Researcher: A single tryptophan stands out in this site, on a strand beside an arginine. The target is a DUF995 domain-containing protein from Hyphomicrobiales, possibly just one domain of it: MPIRALAFSLIIAGFAGGVSAAGAAETFRQLKGSEIAARFKGMEFTDDEVHWAYVFDRSGRLSSFSMGKKGTGAWRVEKDKLCLDRGSEQGCYEVWTSSRNAQLRQPGSDIFEEGILQTPAARQ

The starting binder is a nanobody, numbered sequentially rather than by an antibody scheme: QVQLVESGGGLVQPGGSLRLSCVDSRSILSKYIKNWYRQAPGKERELVAALLIDGDAYYADSVKGRFTISRDNAKNTVYLQMRDLKPEDTAVYYCNLFDYDTGELGPWGQGTQVTVSS

Predicted complex (target, then binder):
């Protein structure tokens, strides 16, 4: 994790040191289906540097952008999960959000995709 | 409780065609994304086709070029035209409507069985 700790930190128990990687941990809350629909409709989900993006169009179209490739699919909400249908892949994910980030978590797995929600970037 | 009725399934030879129908007597199809799903034995239900609110269609890769989704507003009916059917298409087919304003998918009906036997 972060270097941080440094605390000088660092490291050795019993002291606390000033510098701390153990500060406020980001807190995530699971969204219900209507909350998912409200948060994603019309928005873009992407990483900080925009290496990939998903645009959740109000019509139900899903557009994806990754590594210079563009894709088209559909999105929906079902039983408090966000479902993405991308041609050869279909999956439904729990949505967890914090003040800054959203995570799409695969049920029963430690695997998740994390990013931010923002107004869609102009593309083409 | 049951608001959608699927029909048109049956037994067909590989390479054959079927047209599935889904009727909603409450008549507000334009508000919803209209979906066809299928579920084969032992597998999870998967989205096969969707008619989006803007009239554009989405298809799973396994059916592109062979299946066409459409609607007839006068009859409140959504269709799935299936051509060049393969044994892998054997499943129970369901239609369902999704409303983005509420974030809810409608209740599932009993579906219609499609069997493609070689």
């Amino acid at each position: 994790m972060p270097i941080r700790a440094l605390a000088f930190s660092l490291i050795i128990a019993g002291f606390a040191g000033g510098v701390s990687a153990a500060g406020a941990a980001e807190t995530f809350r699971q969204l219900k289906g209507s909350e998912i629909a409200a948060r994603f409709k019309g928005m873009e989900f992407t990483d900080d540097e925009v290496h990939w993006a998903y645009v959740f169009d109000r019509s139900g179209r899903l557009s994806s952008f990754s590594m210079g490739k563009k894709g088209t699919g559909a999105w929906r909400v079902e039983k408090d999960k966000l479902c993405l249908d991308r041609g050869s892949e279909q999956g439904c994910y729990e949505v967890w959000t914090s003040s800054r980030n959203a995570q799409l978590r695969q049920p029963g797995s430690d695997i998740f995709e994390e990013g931010i929600l923002q107004t869609p970037a102009a593309r083409q | 409780q049951v608001q959608l009725v699927e029909s048109g399934g049956g037994l067909v030879q590989p390479g054959g065609s079927l047209r599935l129908s889904c009727v909603d007597s409450r008549s507000i199809l334009s508000k919803y994304i209209k979906n066809w799903y299928r579920q084969a034995p032992g597998k999870e239900r998967e989205l096969v086709a969707a008619l989006l609110i803007d009239g554009d269609a989405y298809y799973a890769d396994s059916v592109k070029g062979r299946f066409t989704i459409s609607r007839d507003n006068a009859k409140n009916t959504v269709y799935l035209q299936m051509r060049d059917l393969k044994p892998e298409d054997t499943a129970v087919y369901y239609c369902n409507l999704f409303d983005y304003d509420t974030g809810e998918l409608g209740p599932w009906g009993q579906g219609t069985q499609v069997t493609v036997s070689s």

How do they meet?

Modeller: Every structure and outcome here is computed, with nothing measured. The binder's CDR3 lies by that tryptophan, Trp75, and its neighbours Arg76 and Val77. CDR2 covers target Ser59 to Arg61, and the framework reaches target Arg76 and the stretch from Asp85 to Gln90.

Researcher: The first candidate mutates binder Tyr58 to Gly in CDR2 and Tyr100 to Trp in CDR3. What happens?

Modeller: It underperforms in silico. Tyr58 rests on target Gly73, Ala74 and Asp85 and hydrogen-bonds to the Gly87 backbone, while Tyr100 lies against target Gly60 and Trp75. The candidate has no reliable docked position, so its contacts are unknown and neither mutation can be singled out.

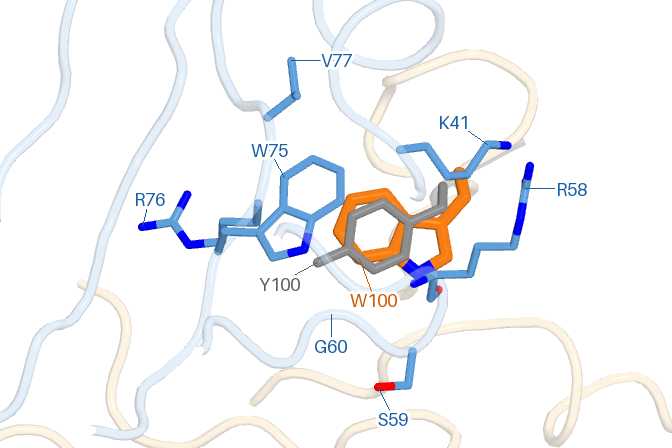
Tyr100 to Trp near target Gly60 and Trp75, with the old side chain gray, the new one orange and target residues blue. Dashes in these pictures mark polar contacts in a single prediction; some don't hold up in repeat predictions, and the text doesn't count them.

Researcher: What about Gly103 to Tyr, in CDR3?

Modeller: Predicted affinity is about unchanged. Glycine hardly reaches the target, whereas the ring settles against target Ala37, Trp75 and Val77. Elsewhere, binder Ile33 gains contact and binder Leu105 leaves target Glu78. The added packing brings no net benefit, and the starting design remains the running best.

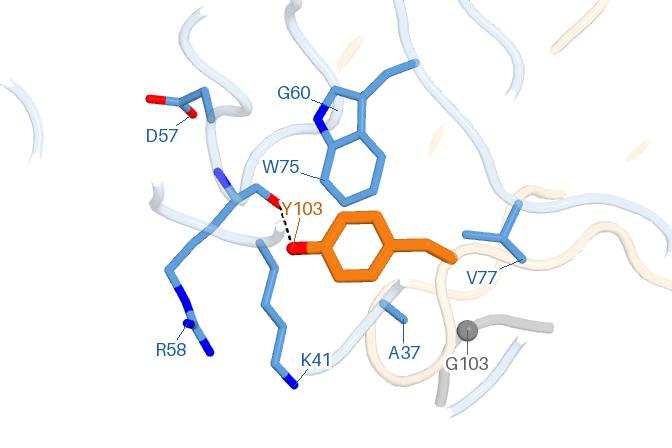
Gly103 to Tyr near target Ala37, Trp75 and Val77, with the old binder laid onto the new pose.

Researcher: And Asp54 to Gly, in CDR2?

Modeller: That is predicted to destabilize the complex. Asp54 touches target Ser59 and forms a salt bridge with Arg61, and without it no convincing pose emerges. The lost charge is a likely cause, though glycine may also loosen the loop.

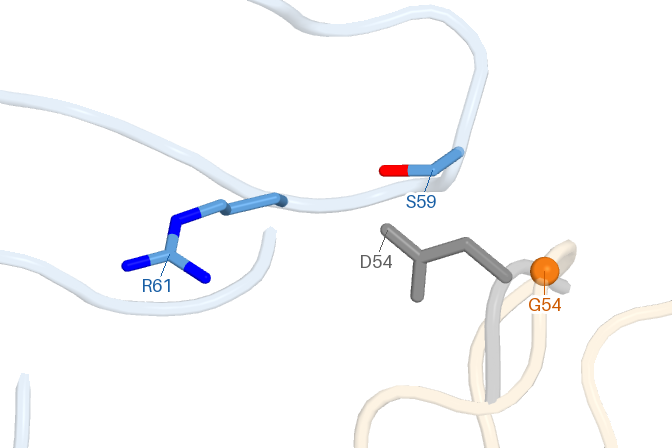
Asp54 to Gly beside target Ser59 and Arg61.

Researcher: Next door, how does Ile53 to Trp fare?

Modeller: Predicted affinity decreases. Ile53 sits against target Ser59, with a hydrogen bond between their backbones. The candidate's placement is uncertain, so I can only suggest that the bulky indole is hard to fit there.

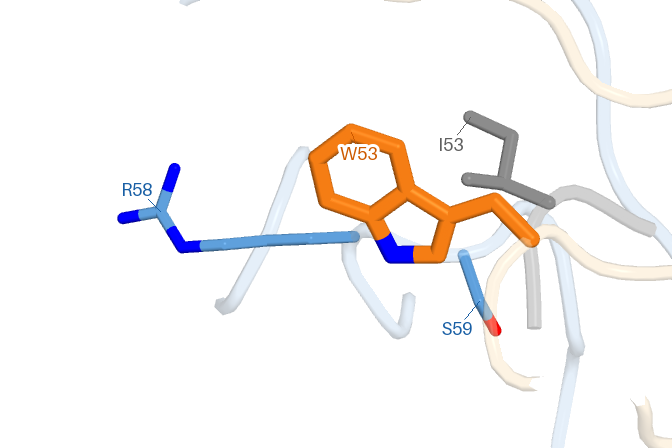
Ile53 to Trp beside target Arg58 and Ser59.

Researcher: Still in CDR2, what does Leu52 to Phe do?

Modeller: It outperforms the starting design in silico and becomes the running best. Leucine touches target Gly60 and Arg61, and phenylalanine only Arg61, but a flat ring can pair well with an arginine. Binder Phe98 also gains target Ser59, Gly60 and Trp75, while the hydrogen bonds from binder Tyr37 to Arg76 and Ile53 to Ser59 disappear. The benefit may come from this resettling as much as from the ring.

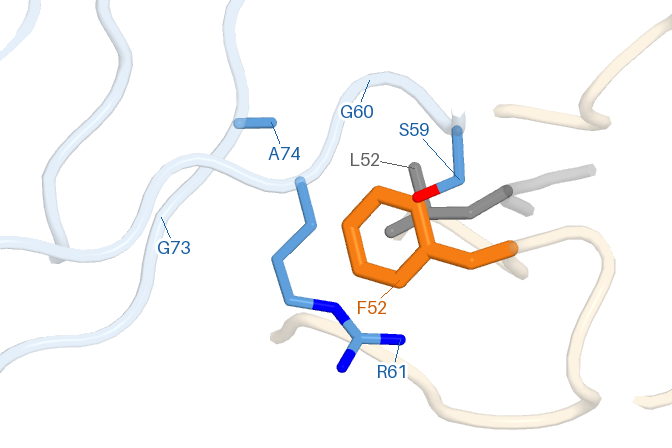
Leu52 to Phe near target Gly60 and Arg61.

Researcher: With Phe52 in place, what about Phe98 to His in CDR3?

Modeller: The mutation is predicted to destabilize the complex. Phe98 spans target Ser59, Gly60, Trp75 and Arg76, but histidine keeps only Arg76. Binder Glu104 also leaves target Val77, although Tyr37 regains its hydrogen bond. A more polar side chain may suit this spot poorly.

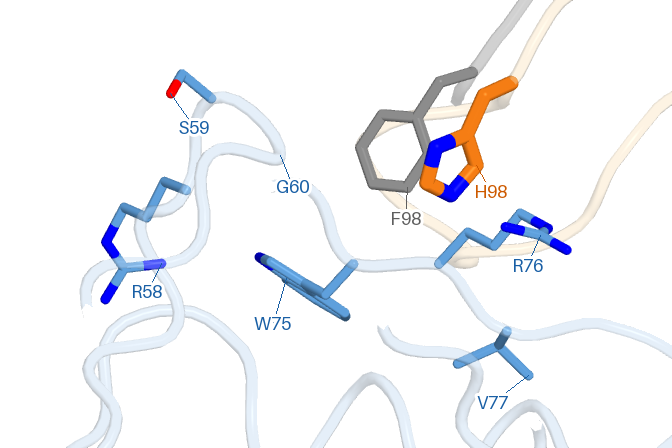
Phe98 to His among target Ser59, Gly60, Trp75 and Arg76.

Researcher: Suppose Ile53 goes to Leu and CDR3's Leu105 to Phe.

Modeller: Together they underperform in silico. Leu53 restores the backbone hydrogen bond to target Ser59, and Phe105 adds target Glu78 to leucine's contact with Arg76. However, binder Phe98 slides from Ser59, Gly60 and Trp75 toward Val77. This pair alone cannot show which mutation is responsible.

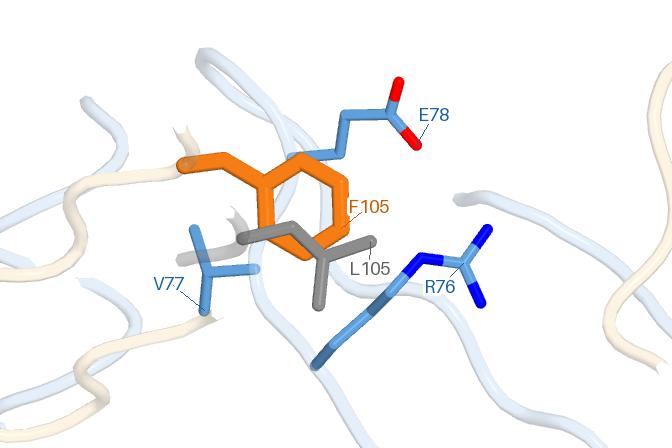
Leu105 to Phe beside target Arg76 and Glu78.

Researcher: And Leu105 to Phe by itself?

Modeller: Predicted affinity decreases relative to the running best. The ring again reaches target Arg76 and Glu78, and binder Phe98 loses the same contacts. So this mutation is enough to cause a setback, perhaps because its bulk shifts how CDR3 sits.

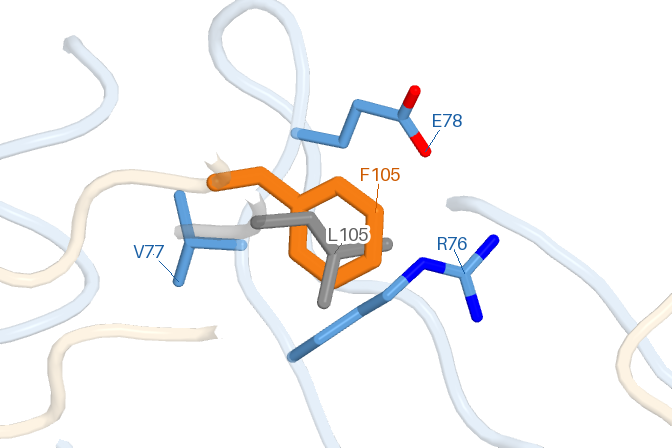
Leu105 to Phe near target Arg76, Val77 and Glu78.

Researcher: What does Gly103 to Tyr do now that Phe52 is present?

Modeller: Here it is predicted to stabilize the complex, and it joins the running best. Gly103 already has a backbone hydrogen bond with target Val77. Tyrosine keeps that, lies against Ala37, Lys41, Arg58 and Trp75, and hydrogen-bonds to the Arg58 backbone, though binder Phe98 gives up some packing. The same mutation was neutral earlier, so Phe52 may favor a pose that seats the ring better.

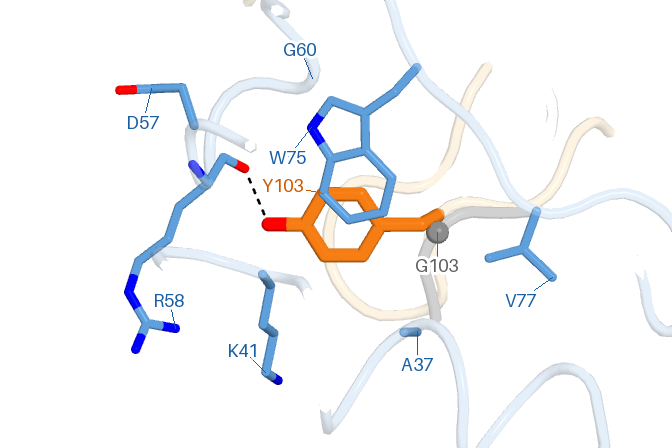
Gly103 to Tyr among target Ala37, Lys41, Arg58, Trp75 and Val77.

Researcher: How about Asp56 to Pro in CDR2, with Tyr103 to Ala?

Modeller: The pair outperforms the running best in silico, and both are carried forward. The contacts do not readily explain it. Proline forfeits a salt bridge to target Arg61, and alanine retains only Trp75 and Val77, including the backbone bond. Binder Asp54 also nears the like charge of target Asp57. There are gains, from binder Phe98 to Ser59 and the Tyr100 backbone to Lys41, and proline may stiffen CDR2, but neither mutation can be credited alone.

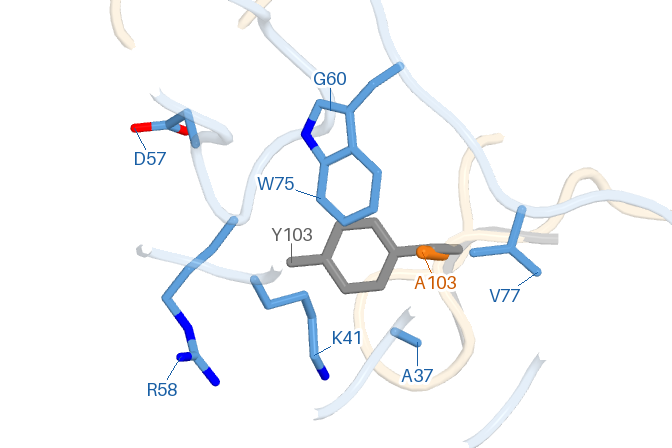
Tyr103 to Ala near target Lys41, Trp75 and Val77.

Researcher: From there, what follows from Asp54 to Gly with Tyr58 to Asn?

Modeller: Predicted affinity decreases sharply, and the binder has no dependable pose. With proline at 56, Asp54 is CDR2's remaining salt bridge to target Arg61. That goes, as does the ring lying on target Gly73, Asp85 and Gly87. The earlier Asp54 result makes it a suspect, but the two effects are not separated here.

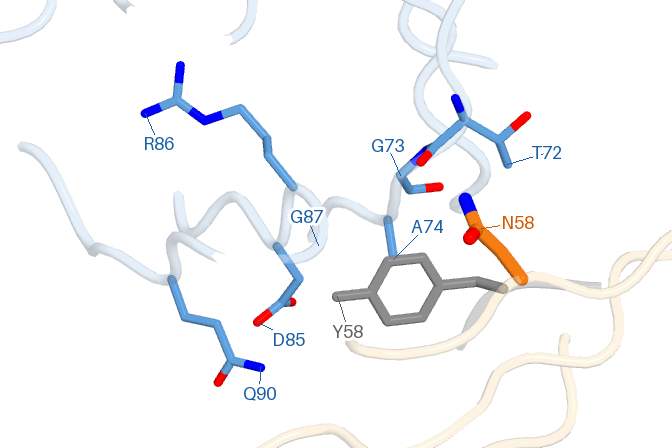
Tyr58 to Asn near target Gly73, Asp85 and Gly87, with the variant laid onto the earlier design's pose.

Researcher: And Ile33 to Thr in CDR1, with Ala103 to Tyr?

Modeller: These are predicted to stabilize the complex, and the running best takes both. Isoleucine only rests on target Ser59, whereas threonine, with its hydroxyl, hydrogen-bonds to that residue's backbone. Tyr103 recovers target Ala37, Lys41 and Arg58. Binder Tyr37 bonds to Arg76 again, while CDR3 loses backbone bonds to Lys41. Either mutation, or both, could account for the gain.

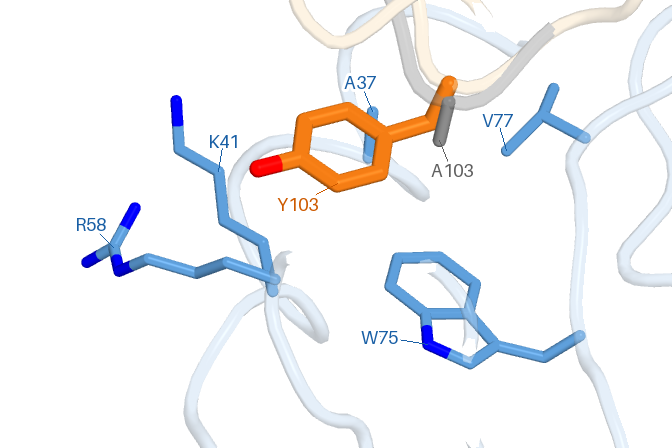
Ala103 to Tyr among target Ala37, Lys41, Arg58 and Trp75.

Researcher: What of Phe52 to Tyr with Tyr58 to Leu?

Modeller: That candidate underperforms in silico by a wide margin. Phe52 by now covers target Ser59, Gly60, Arg61 and Ala74, and tyrosine loses Gly60 and Ala74. Leu58 touches only Gly73 and Ala74, with no hydrogen bond to Gly87. Hydrogen bonds from binder Thr33, Tyr37 and Leu47 vanish too, despite new ones elsewhere. The added hydroxyl might crowd position 52, but leucine could share the blame.

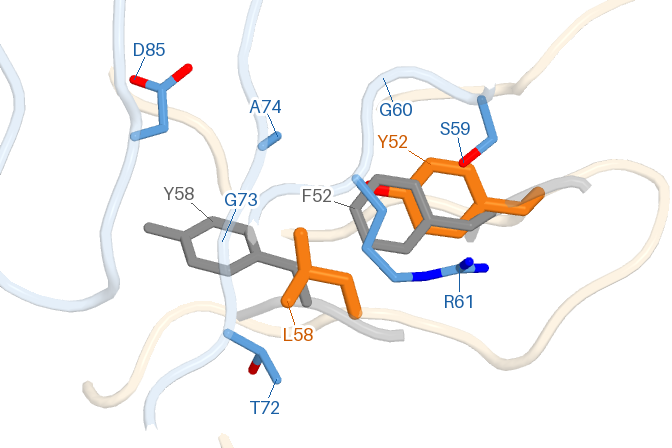
Phe52 to Tyr and Tyr58 to Leu near target Gly60, Arg61, Gly73 and Ala74.

Researcher: What happens with Pro56 to Asp and Phe98 to Leu?

Modeller: Predicted affinity increases, giving a new running best. Asp56 replaces simple packing on target Arg61 with a salt bridge, and binder Asp54 is no longer close to target Asp57. Leu98 only grazes the patch where phenylalanine met Ser59, Gly60 and Arg76, while binder Tyr103 regains its bond to the Arg58 backbone. Better charge pairing is a plausible reason, though not isolated. Extensive packing at 98 appears dispensable here.

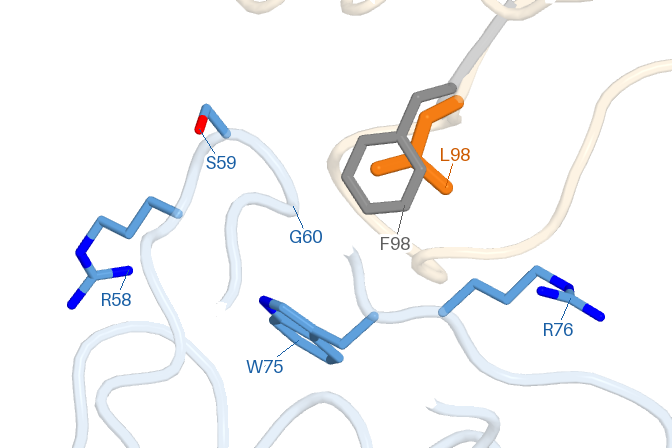
Phe98 to Leu near target Ser59, Gly60, Trp75 and Arg76.

Researcher: And Tyr58 to Asn on its own?

Modeller: Predicted affinity stays about level, so the running best keeps tyrosine. Asparagine holds only target Gly73, giving up Thr72, Asp85, Gly87 and the hydrogen bond. Those contacts seem to matter less than they look. This points toward Asp54 in the earlier pairing with Asn58, although the surrounding sequence differs.

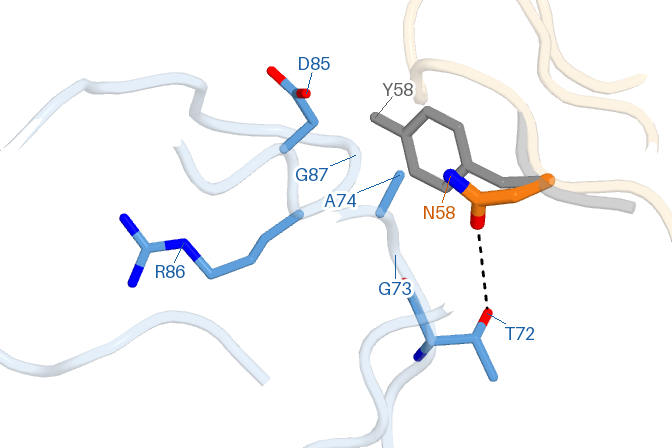
Tyr58 to Asn near target Thr72, Gly73, Asp85 and Gly87.

Researcher: Which design is best overall?

Modeller: The one carrying Ile33 to Thr, Leu52 to Phe, Phe98 to Leu and Gly103 to Tyr, with Asp56 restored. It far outperforms the start in silico, and its interface is predicted with confidence.

Its sequence is: QVQLVESGGGLVQPGGSLRLSCVDSRSILSKYTKNWYRQAPGKERELVAALFIDGDAYYADSVKGRFTISRDNAKNTVYLQMRDLKPEDTAVYYCNLLDYDTYELGPWGQGTQVTVSS

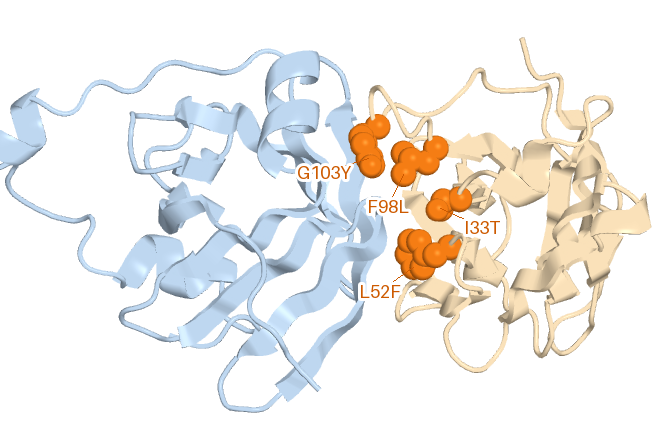
The final complex, with the target pale blue, the binder pale orange and side chains that differ from the start as orange spheres.

Researcher: So what does this target want from a binder?

Modeller: The predictions favor acidic and aromatic partners for target Arg61: binder Asp54 and Phe52, supported by Asp56, which is replaceable in one setting. Alongside Phe52 they favor Tyr103, between target Ala37, Lys41, Arg58 and Trp75 with its backbone bonded to Val77, although alanine also works in combination. Binder Thr33 offers a small polar partner to the Ser59 backbone, and position 98 accepts nonpolar Leu or Phe. Framework Tyr37, Leu47 and Asp61 hold target Arg76 and the Asp85 to Gln90 stretch, but their importance is untested.

The predictions argue against glycine at binder position 54, tryptophan at 53, histidine at 98, phenylalanine at 105, and Tyr52 combined with Leu58. Position 58 tolerates asparagine despite the lost contacts, so more contact need not mean higher predicted affinity.